# A minibinder against a Streptomyces PucR-family regulator

The target, a PucR-family transcriptional regulator from Streptomyces: MAPDDVAQGERWPAVLVAGAPELSARLLAEVFGPLLALAPAERALLVGTLEAWLECGGSVGRAAVRLRCHRNTVFNRLRRLERLTSRSLSHPRELVETVLALEALRWAAGRG

The starting binder, 63 residues with two helices: NPDLEGFSPEEQKILRRRKRAWKQVQKIFKKAGEKLAAENGFPYSLKEVTAAIEEVFEEADKL

Folding the sequences together gives this model.
């Protein structure tokens, strides 16, 4: 069944992750593994900020509204996330890996 | 652009680059997904997904 025939709630990154669990596990460990050194609340804030930013089309303003924080907080959290994951959100190849890792993380947490 | 308002010129450059990268990545996922959907049945294997993404990356890197 092609993804266009799937329920409207599915997205391409989620579809790709569902089809490739070994790649997903590797990316999850490589991208977000360094976040395990953080307190769980701080890790959740950084990952949640990334999630909101992506869902808001890359807008810090709209993500800030959704997260109920200032735009500077979104900007700084994303910069901290880049440093901890050693991956730039400004570089498409690295961002693909981060987005797939995020979907793998969501799959593990939500489908459990 | 209200999204950039109040940020320094260097920060505005980062914001623009991040938004541009996300737009490009959405195209990469779309192209890789369309390639997989046209050539394979869901769910896709590790080899199929990896090959499709790598191919689209290589096409993008040749710009």
């Amino acid at each position: 069944m092609a993804p266009d025939d799937v329920a409207q709630g599915e997205r391409w990154p989620a579809v790709l992750v569902a089809g490739a669990p070994e790649l997903s596990a590797r990316l999850l460990a490589e991208v977000f593994g360094p976040l395990l050194a953080l307190a769980p609340a701080e890790r959740a804030l950084l990952v949640g900020t990334l999630e909101a930013w992506l869902e808001c089309g890359g807008s810090v303003g709209r993500a800030a509204v959704r997260l109920r924080c200032h735009r500077n907080t979104v900007f700084n959290r994303l910069r901290r996330l880049e440093r901890l994951t050693s991956r730039s959100l400004s570089h498409p190849r690295e961002l693909v890996e981060t987005v797939l890792a995020l979907e793998a993380l969501r799959w593990a947490a939500g489908r459990g | 652009n209200p999204d950039l308002e109040g940020f320094s010129p260097e920060e505005q450059k980062i914001l623009r680059r991040r938004k541009r990268a996300w737009k490009q990545v959405q195209k990469i996922f779309k192209k890789a997904g369309e390639k997989l959907a046209a050539e394979n049945g869901f769910p896709y294997s590790l080899k199929e997904v990896t090959a499709a993404i790598e191919e689209v990356f290589e096409e993008a890197d040749k710009l």

The site on the target centred on a nonpolar strip including Pro13, Leu16, Pro92, Leu95, Val96 and Val99, bordered by Arg93. Further along, Val60 and Phe75 lay beside the polar Ser59, Arg71 and Asn72.

All structures and binding effects here were computed and await experimental testing. Each variant was made from the running best, initially the starting binder, and every edit names a binder residue.

## 1. Asp3Met, Phe29Asp, Tyr44Leu

Asp3 hydrogen-bonded to target Ser59 and the adjoining backbone, Phe29 lay on the nonpolar strip, and Tyr44 grazed target Val15. The prediction, in short, was much worse binding.

The binder shifted, Met3 lost those hydrogen bonds, and Asp29 kept target Pro13 while hydrogen-bonding to Trp12. That polar pairing probably repaid little of the lost hydrophobic burial.

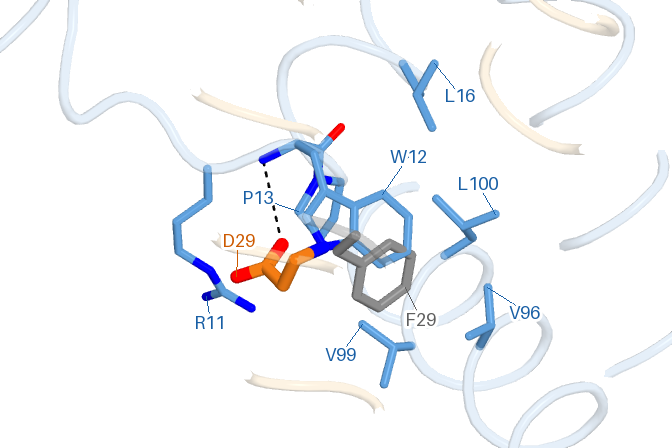
Phe29Asp (old side chain gray, new orange) with target Trp12, Pro13, Leu16 and Val99 (blue). Only one of the repeated predictions is pictured each time, with dashes for its possible hydrogen bonds; the text follows the consensus of the predictions, so the two can differ.

## 2. Arg18Glu, Ala21Pro, Phe29Met

Arg18 formed a salt bridge with target Glu82 near Arg79, Ala21 touched target Ser90 and Pro92, and Phe29 covered the strip. With these edits, affinity was expected to fall sharply.

Glu18 paired with target Arg79 but faced the like charge of Glu82, while Met29 missed target Leu16 and Val96. Proline, lacking a backbone hydrogen-bond donor, may also have strained the first helix.

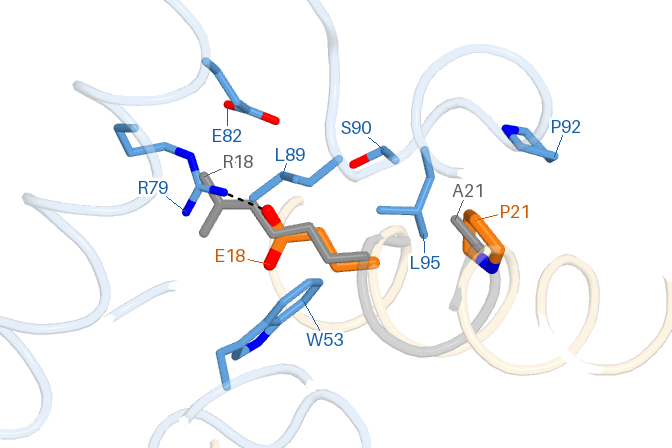
Arg18Glu and Ala21Pro with target Arg79, Glu82, Ser90 and Pro92.

## 3. Asp3Glu

In the opening loop, Asp3 hydrogen-bonded to target Ser59 and the backbone of Val60 and Gly61. So edited, the binder was predicted to bind about as before.

Glu3 kept the bonds to target Ser59 and Val60, suggesting that a longer acid could do similar work. The edit was not retained.

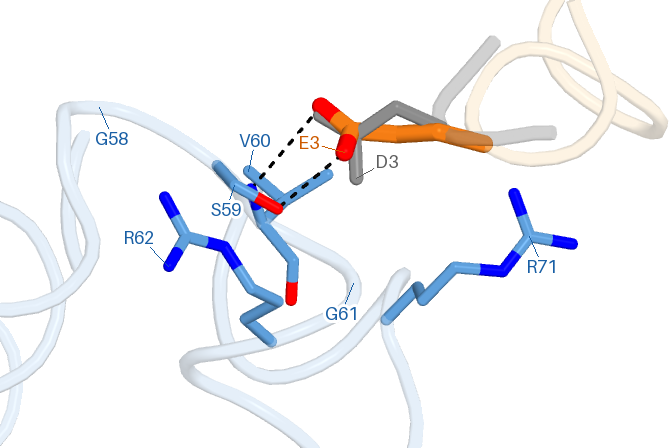
Asp3Glu with target Ser59, Val60, Gly61 and Arg71.

## 4. Phe7Arg, Phe42Arg, Ser45Glu

Among these loop residues, Phe7 nestled against target Val60, Arg71, Asn72 and Phe75, Phe42 met target Val15 and Ala18, and Ser45 had no steady partner. In brief, the forecast was worse binding.

Arg7 hydrogen-bonded to target Asn72 but brought positive charge near Arg71, a plausible penalty. Arg42 made no lasting contact.

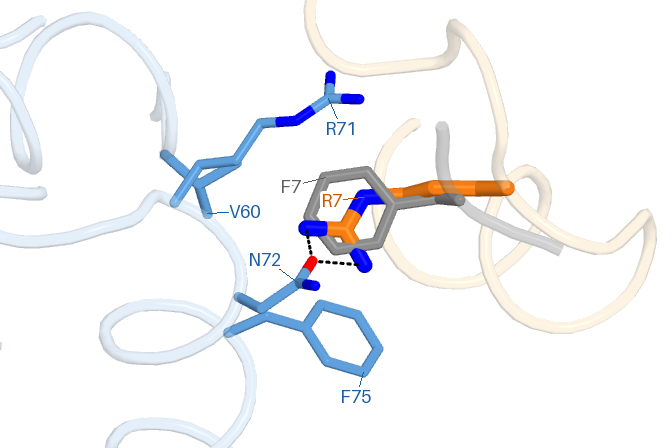
Phe7Arg with target Val60, Arg71, Asn72 and Phe75.

## 5. Val25Ala, Phe29Asn, Asp61Val

Val25 and Phe29 rested on the strip, and Asp61 formed a salt bridge with target Arg93. After these replacements, affinity was expected to decrease.

Ala25 lost target Pro92, Asn29 reached only target Pro13, and the bridge vanished. Binder Trp22 also lost target Leu95 and Val99, suggesting a general loosening of the hydrophobic centre.

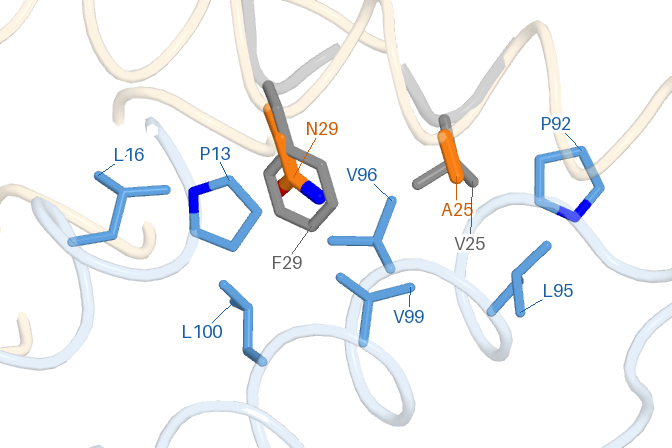
Phe29Asn and Val25Ala with target Pro13, Pro92, Leu95 and Val96.

## 6. Gly33Val, Ile53Leu, Phe57Asp

Gly33 skimmed target Trp12. In the second helix, Ile53 touched target Val96, and Phe57 covered target Pro92, Arg93 and Val96. The resulting binder was predicted to bind less readily.

Val33 gained target Trp12, Val15 and Leu16, and Asp57 paired with target Arg93. Positions 53 and 57 both let go of target Val96, which may have outweighed those gains.

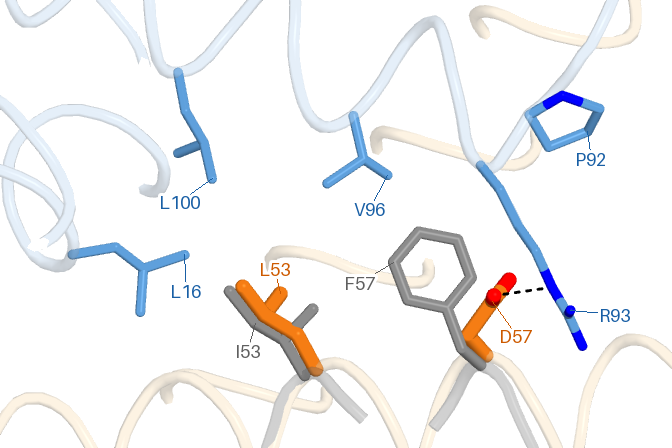
Phe57Asp and Ile53Leu with target Pro92, Arg93 and Val96.

## 7. Glu5Arg, Arg18Met, Phe29Tyr

The backbone of Glu5 hydrogen-bonded to target Arg71, Arg18 paired with target Glu82, and Phe29 occupied the strip. The computed verdict was much worse binding.

No reliable placement of the binder emerged, so contacts could not explain the result.

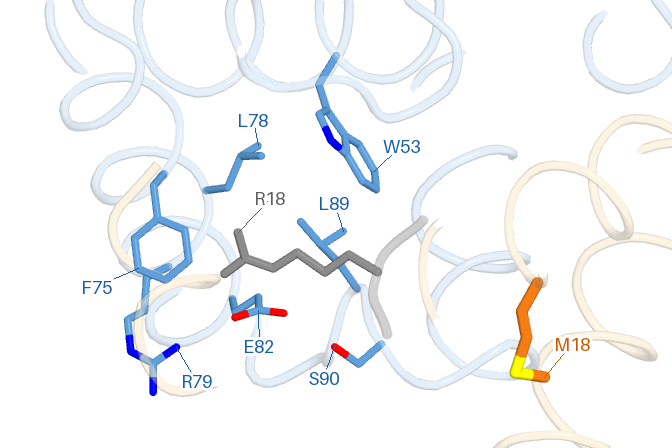
Arg18Met, laid onto the earlier design's pose, with target Trp53, Phe75, Arg79 and Glu82.

## 8. Glu58Met

Glu58, in the second helix, only brushed target Arg93. With methionine there, affinity was expected to stay about level.

Met58 was equally peripheral, which probably explained the indifference. The starting binder remained the running best.

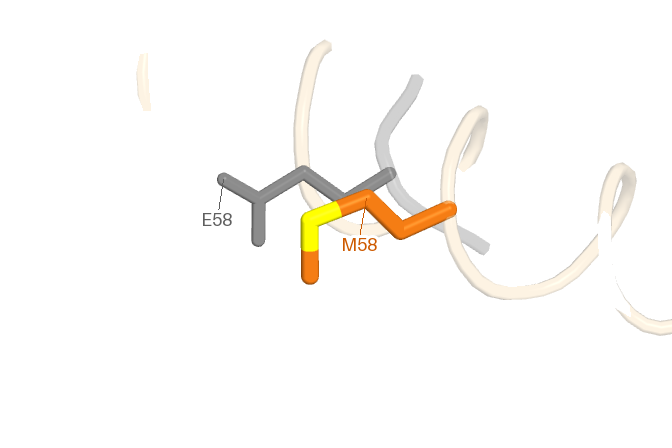
Glu58Met, with no target residue near enough to be drawn.

## 9. Leu36Glu, Val49Thr, Asp61Phe

Leu36 grazed target Leu16, Val49 sat against target Leu16 and Leu23, and Asp61 paired with target Arg93. Put briefly, predicted binding worsened.

The binder moved, and neither Thr49 nor Phe61 held a steady contact. Added polarity beside the target's leucines and the lost salt bridge could each have contributed.

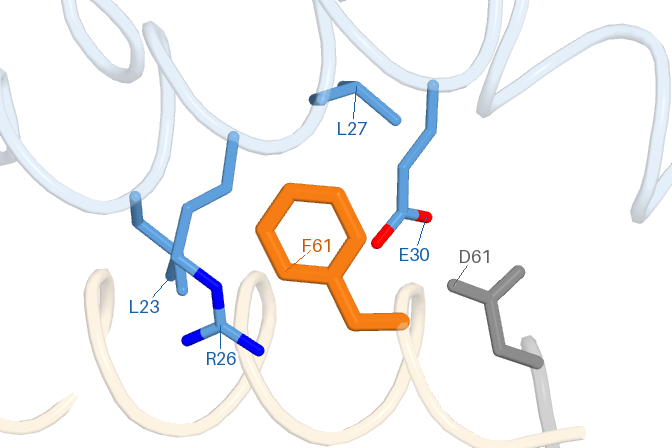
Asp61Phe, with the old binder laid onto the new pose, near target Leu23, Arg26, Leu27 and Glu30.

## 10. Asp3Phe, Ile14Trp, Val25Glu

Asp3 hydrogen-bonded around target Ser59, Ile14 leaned on target Phe75, and Val25 met target Pro92, Leu95 and Val96. This variant was predicted to bind far less readily.

Its position on the target was too uncertain to assign contacts. Removing a hydrogen-bonding acid, adding bulk and placing charge against the strip were all possible causes.

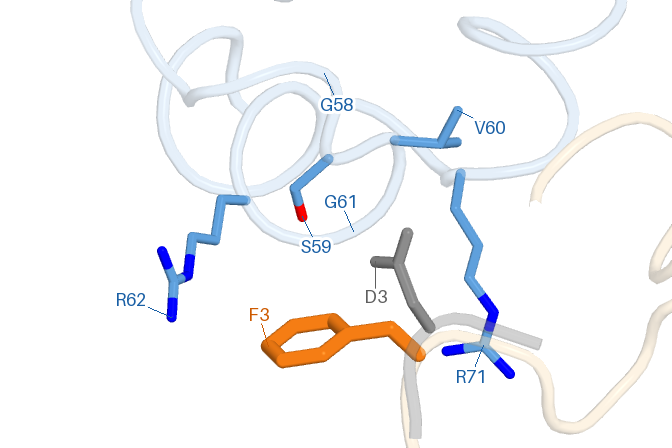
Asp3Phe with target Ser59, Val60, Gly61 and Arg71.

## 11. Tyr44His, Glu54Ile, Phe57Ile

Tyr44 lightly touched target Val15, Gly19 and Ala20, Glu54 formed a salt bridge with target Arg93, and Phe57 covered target Pro92, Arg93 and Val96. With these edits, affinity was expected to increase, and the variant became the running best.

Ile57 lay against target Arg93, while His44 and Ile54 had no steady partners. Binder Ala37, Leu46 and Val49 newly reached target Trp12, Ala20 and Gly19, respectively. The helices may have seated better, though the edited residues' own contacts did not explain the gain.

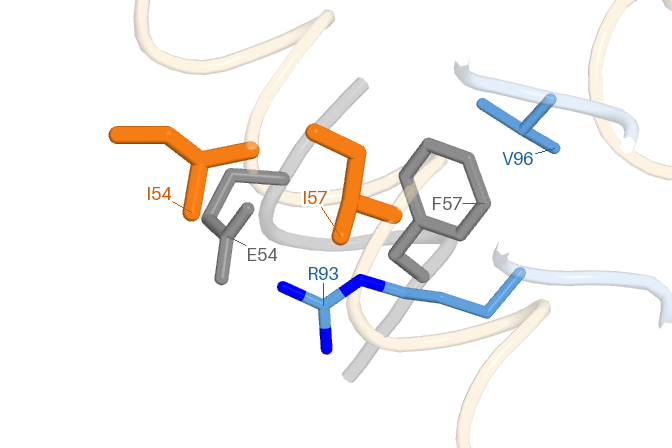
Phe57Ile and Glu54Ile, with the old binder laid onto the new pose, beside target Arg93 and Val96.

## 12. Pro2Tyr, Glu5Asp, Gly33Leu

Pro2 and Glu5 held target Arg71 through their backbones, and Gly33 skimmed target Trp12. The prediction, in short, was worse binding than the new running best.

Tyr2 added contact with target Gly61, and Leu33 with target Trp12, Val15 and Leu16. Binder Ala37 lost target Trp12, so bulk at position 33 perhaps displaced existing packing.

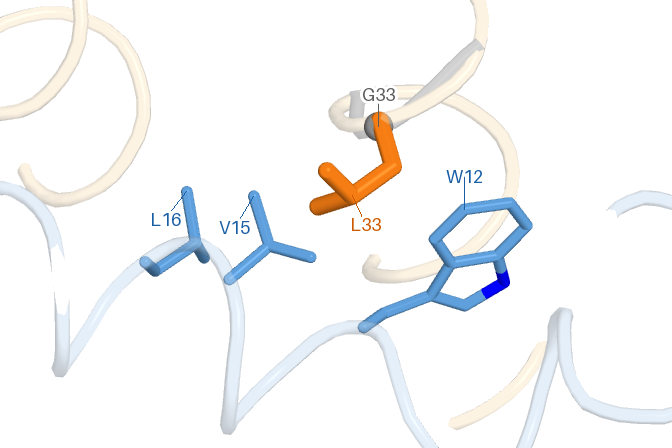
Gly33Leu with target Trp12, Val15 and Leu16.

## 13. Phe7His, Phe29Met, Pro43Gly

Phe7 sat by target Val60 and Phe75, Phe29 covered the strip, and Pro43 by now had no steady partner. Given these changes, affinity was expected to drop.

His7 hydrogen-bonded to target Asn72 but lost Val60, and Met29 lost target Leu16. Both probably covered nonpolar surface less fully than phenylalanine.

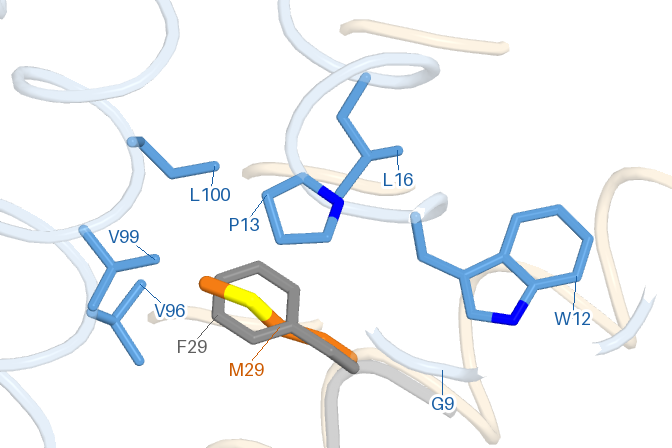
Phe29Met with target Pro13, Leu16, Val96, Val99 and Leu100.

## 14. Phe7Met, Gly33Lys, Phe42Leu

Phe7 touched target Val60, Arg71, Asn72 and Phe75, Gly33 lay near target Trp12, and Phe42 had no stable contact in the running best. So altered, the binder was predicted to bind far less readily.

Met7 kept only target Arg71, and Lys33 met target Trp12 as binder Ala37 lost it. A flexible chain at position 7 may have been a poor substitute for a flat ring.

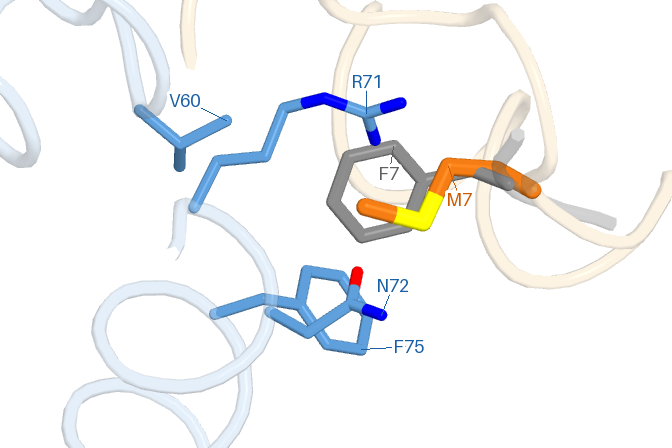
Phe7Met with target Val60, Arg71, Asn72 and Phe75.

## 15. His44Tyr

His44, in the loop between the helices, had no steady partner, and this edit restored the original tyrosine. The computed verdict was better binding, making this variant the running best.

Tyr44 settled against target Val15, probably helped by its larger ring. The gain in variant 11 thus appeared to have come despite the histidine.

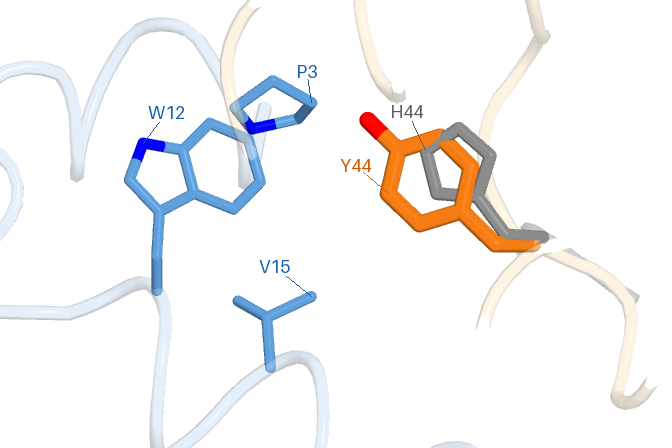
His44Tyr with target Pro3, Trp12 and Val15.

## 16. Glu11Met

Glu11, early in the first helix, rested against target Phe75. With methionine in its place, affinity was expected to change little.

Met11 kept that contact, suggesting that it needed no charge, although binder Arg18 lost touch with the same ring. The edit was not carried forward.

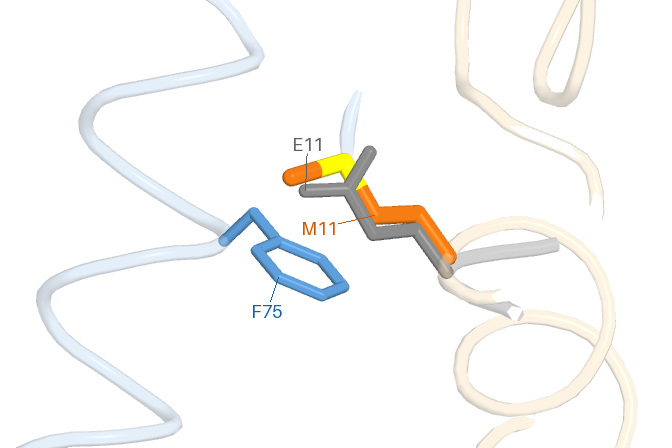
Glu11Met with target Phe75.

## 17. Glu5Asp

Glu5 hydrogen-bonded to target Arg71 through its backbone. With the shorter acid, the binder was predicted to bind much as before.

Asp5 preserved the bond, which presumably depended little on side-chain length. The running best was unchanged.

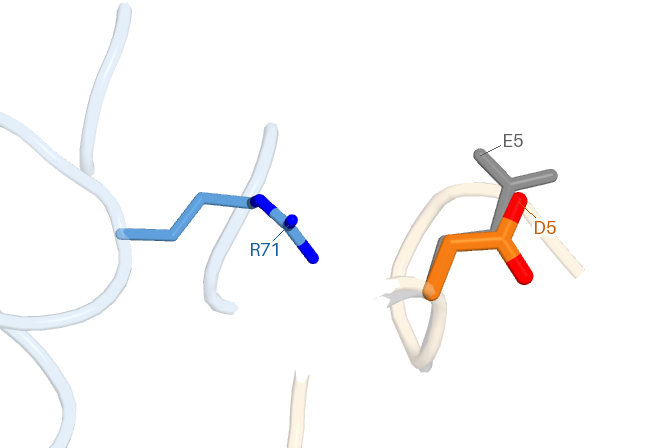
Glu5Asp with target Arg71.

## 18. Phe7Asn, Glu34Ile, Tyr44Val

Phe7 lay by target Val60 and Phe75, Glu34 brushed target Trp12, and Tyr44 touched target Val15. In brief, the forecast was much worse binding.

Asn7 only grazed target Arg71 and Asn72, Ile34 stayed marginal, and Val44 lost contact. Binder Pro2 also lost its bond to target Arg71, suggesting that the Phe7 ring had helped position the opening loop.

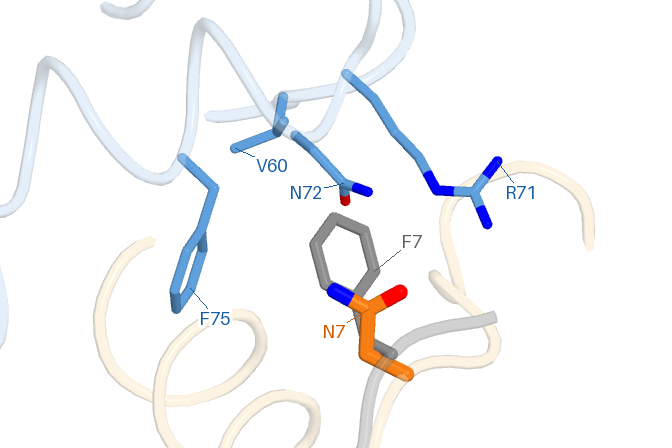
Phe7Asn with target Val60, Arg71, Asn72 and Phe75.

## 19. Leu15Val

Leu15, in the first helix, touched target Val60 and Phe75. On shortening it, affinity was expected to hold roughly steady.

The valine lost target Val60 but kept Phe75, which apparently sufficed even as binder Asp3 and Arg18 shed contacts. The edit was not kept.

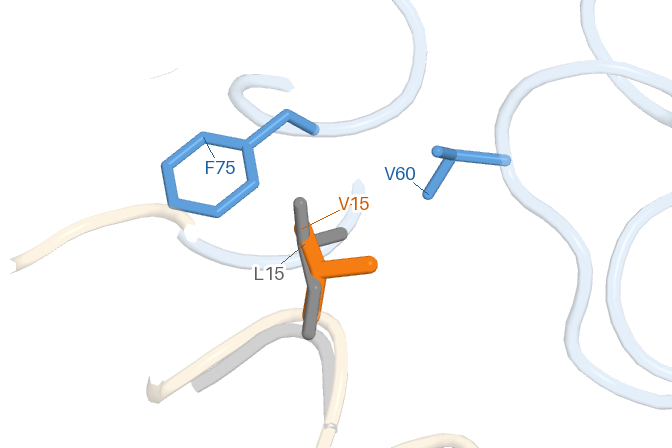
Leu15Val with target Val60 and Phe75.

## The final design and what the target wants

The overall best was variant 15: NPDLEGFSPEEQKILRRRKRAWKQVQKIFKKAGEKLAAENGFPYSLKEVTAAIIEVIEEADKL

It differed from the start only by Glu54Ile and Phe57Ile, yet was predicted to bind far better, with a confidently modelled interface. These edits were never tried apart, so the credit belonged to the pair.

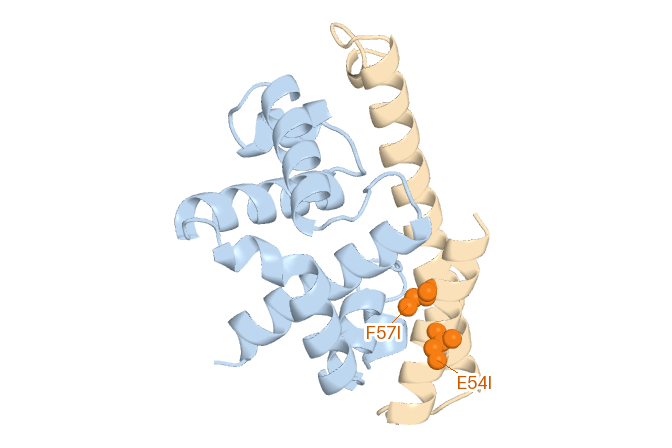
The final complex, with the target pale blue, the binder pale orange and the Glu54Ile and Phe57Ile side chains as orange spheres.

The predictions favoured a hydrophobic face on the binder's first helix, with Trp22, Val25 and Phe29 on the target's nonpolar strip and Arg18 reaching target Glu82. In the binder's loops, they favoured an acid at position 3 for target Ser59, phenylalanine at 7 by target Val60 and Phe75, and tyrosine over histidine at 44. The second helix did best with isoleucines at 54 and 57, while Asp61 kept its salt bridge to target Arg93. Binder positions 5, 11, 15 and 58 tolerated the single edits tried.

The predictions disfavoured replacing binder Phe7 or Phe29, enlarging Gly33, or setting polar groups against the strip, although each warning rested on combined edits. New hydrogen bonds and salt bridges did not rescue variants that gave up central hydrophobic packing.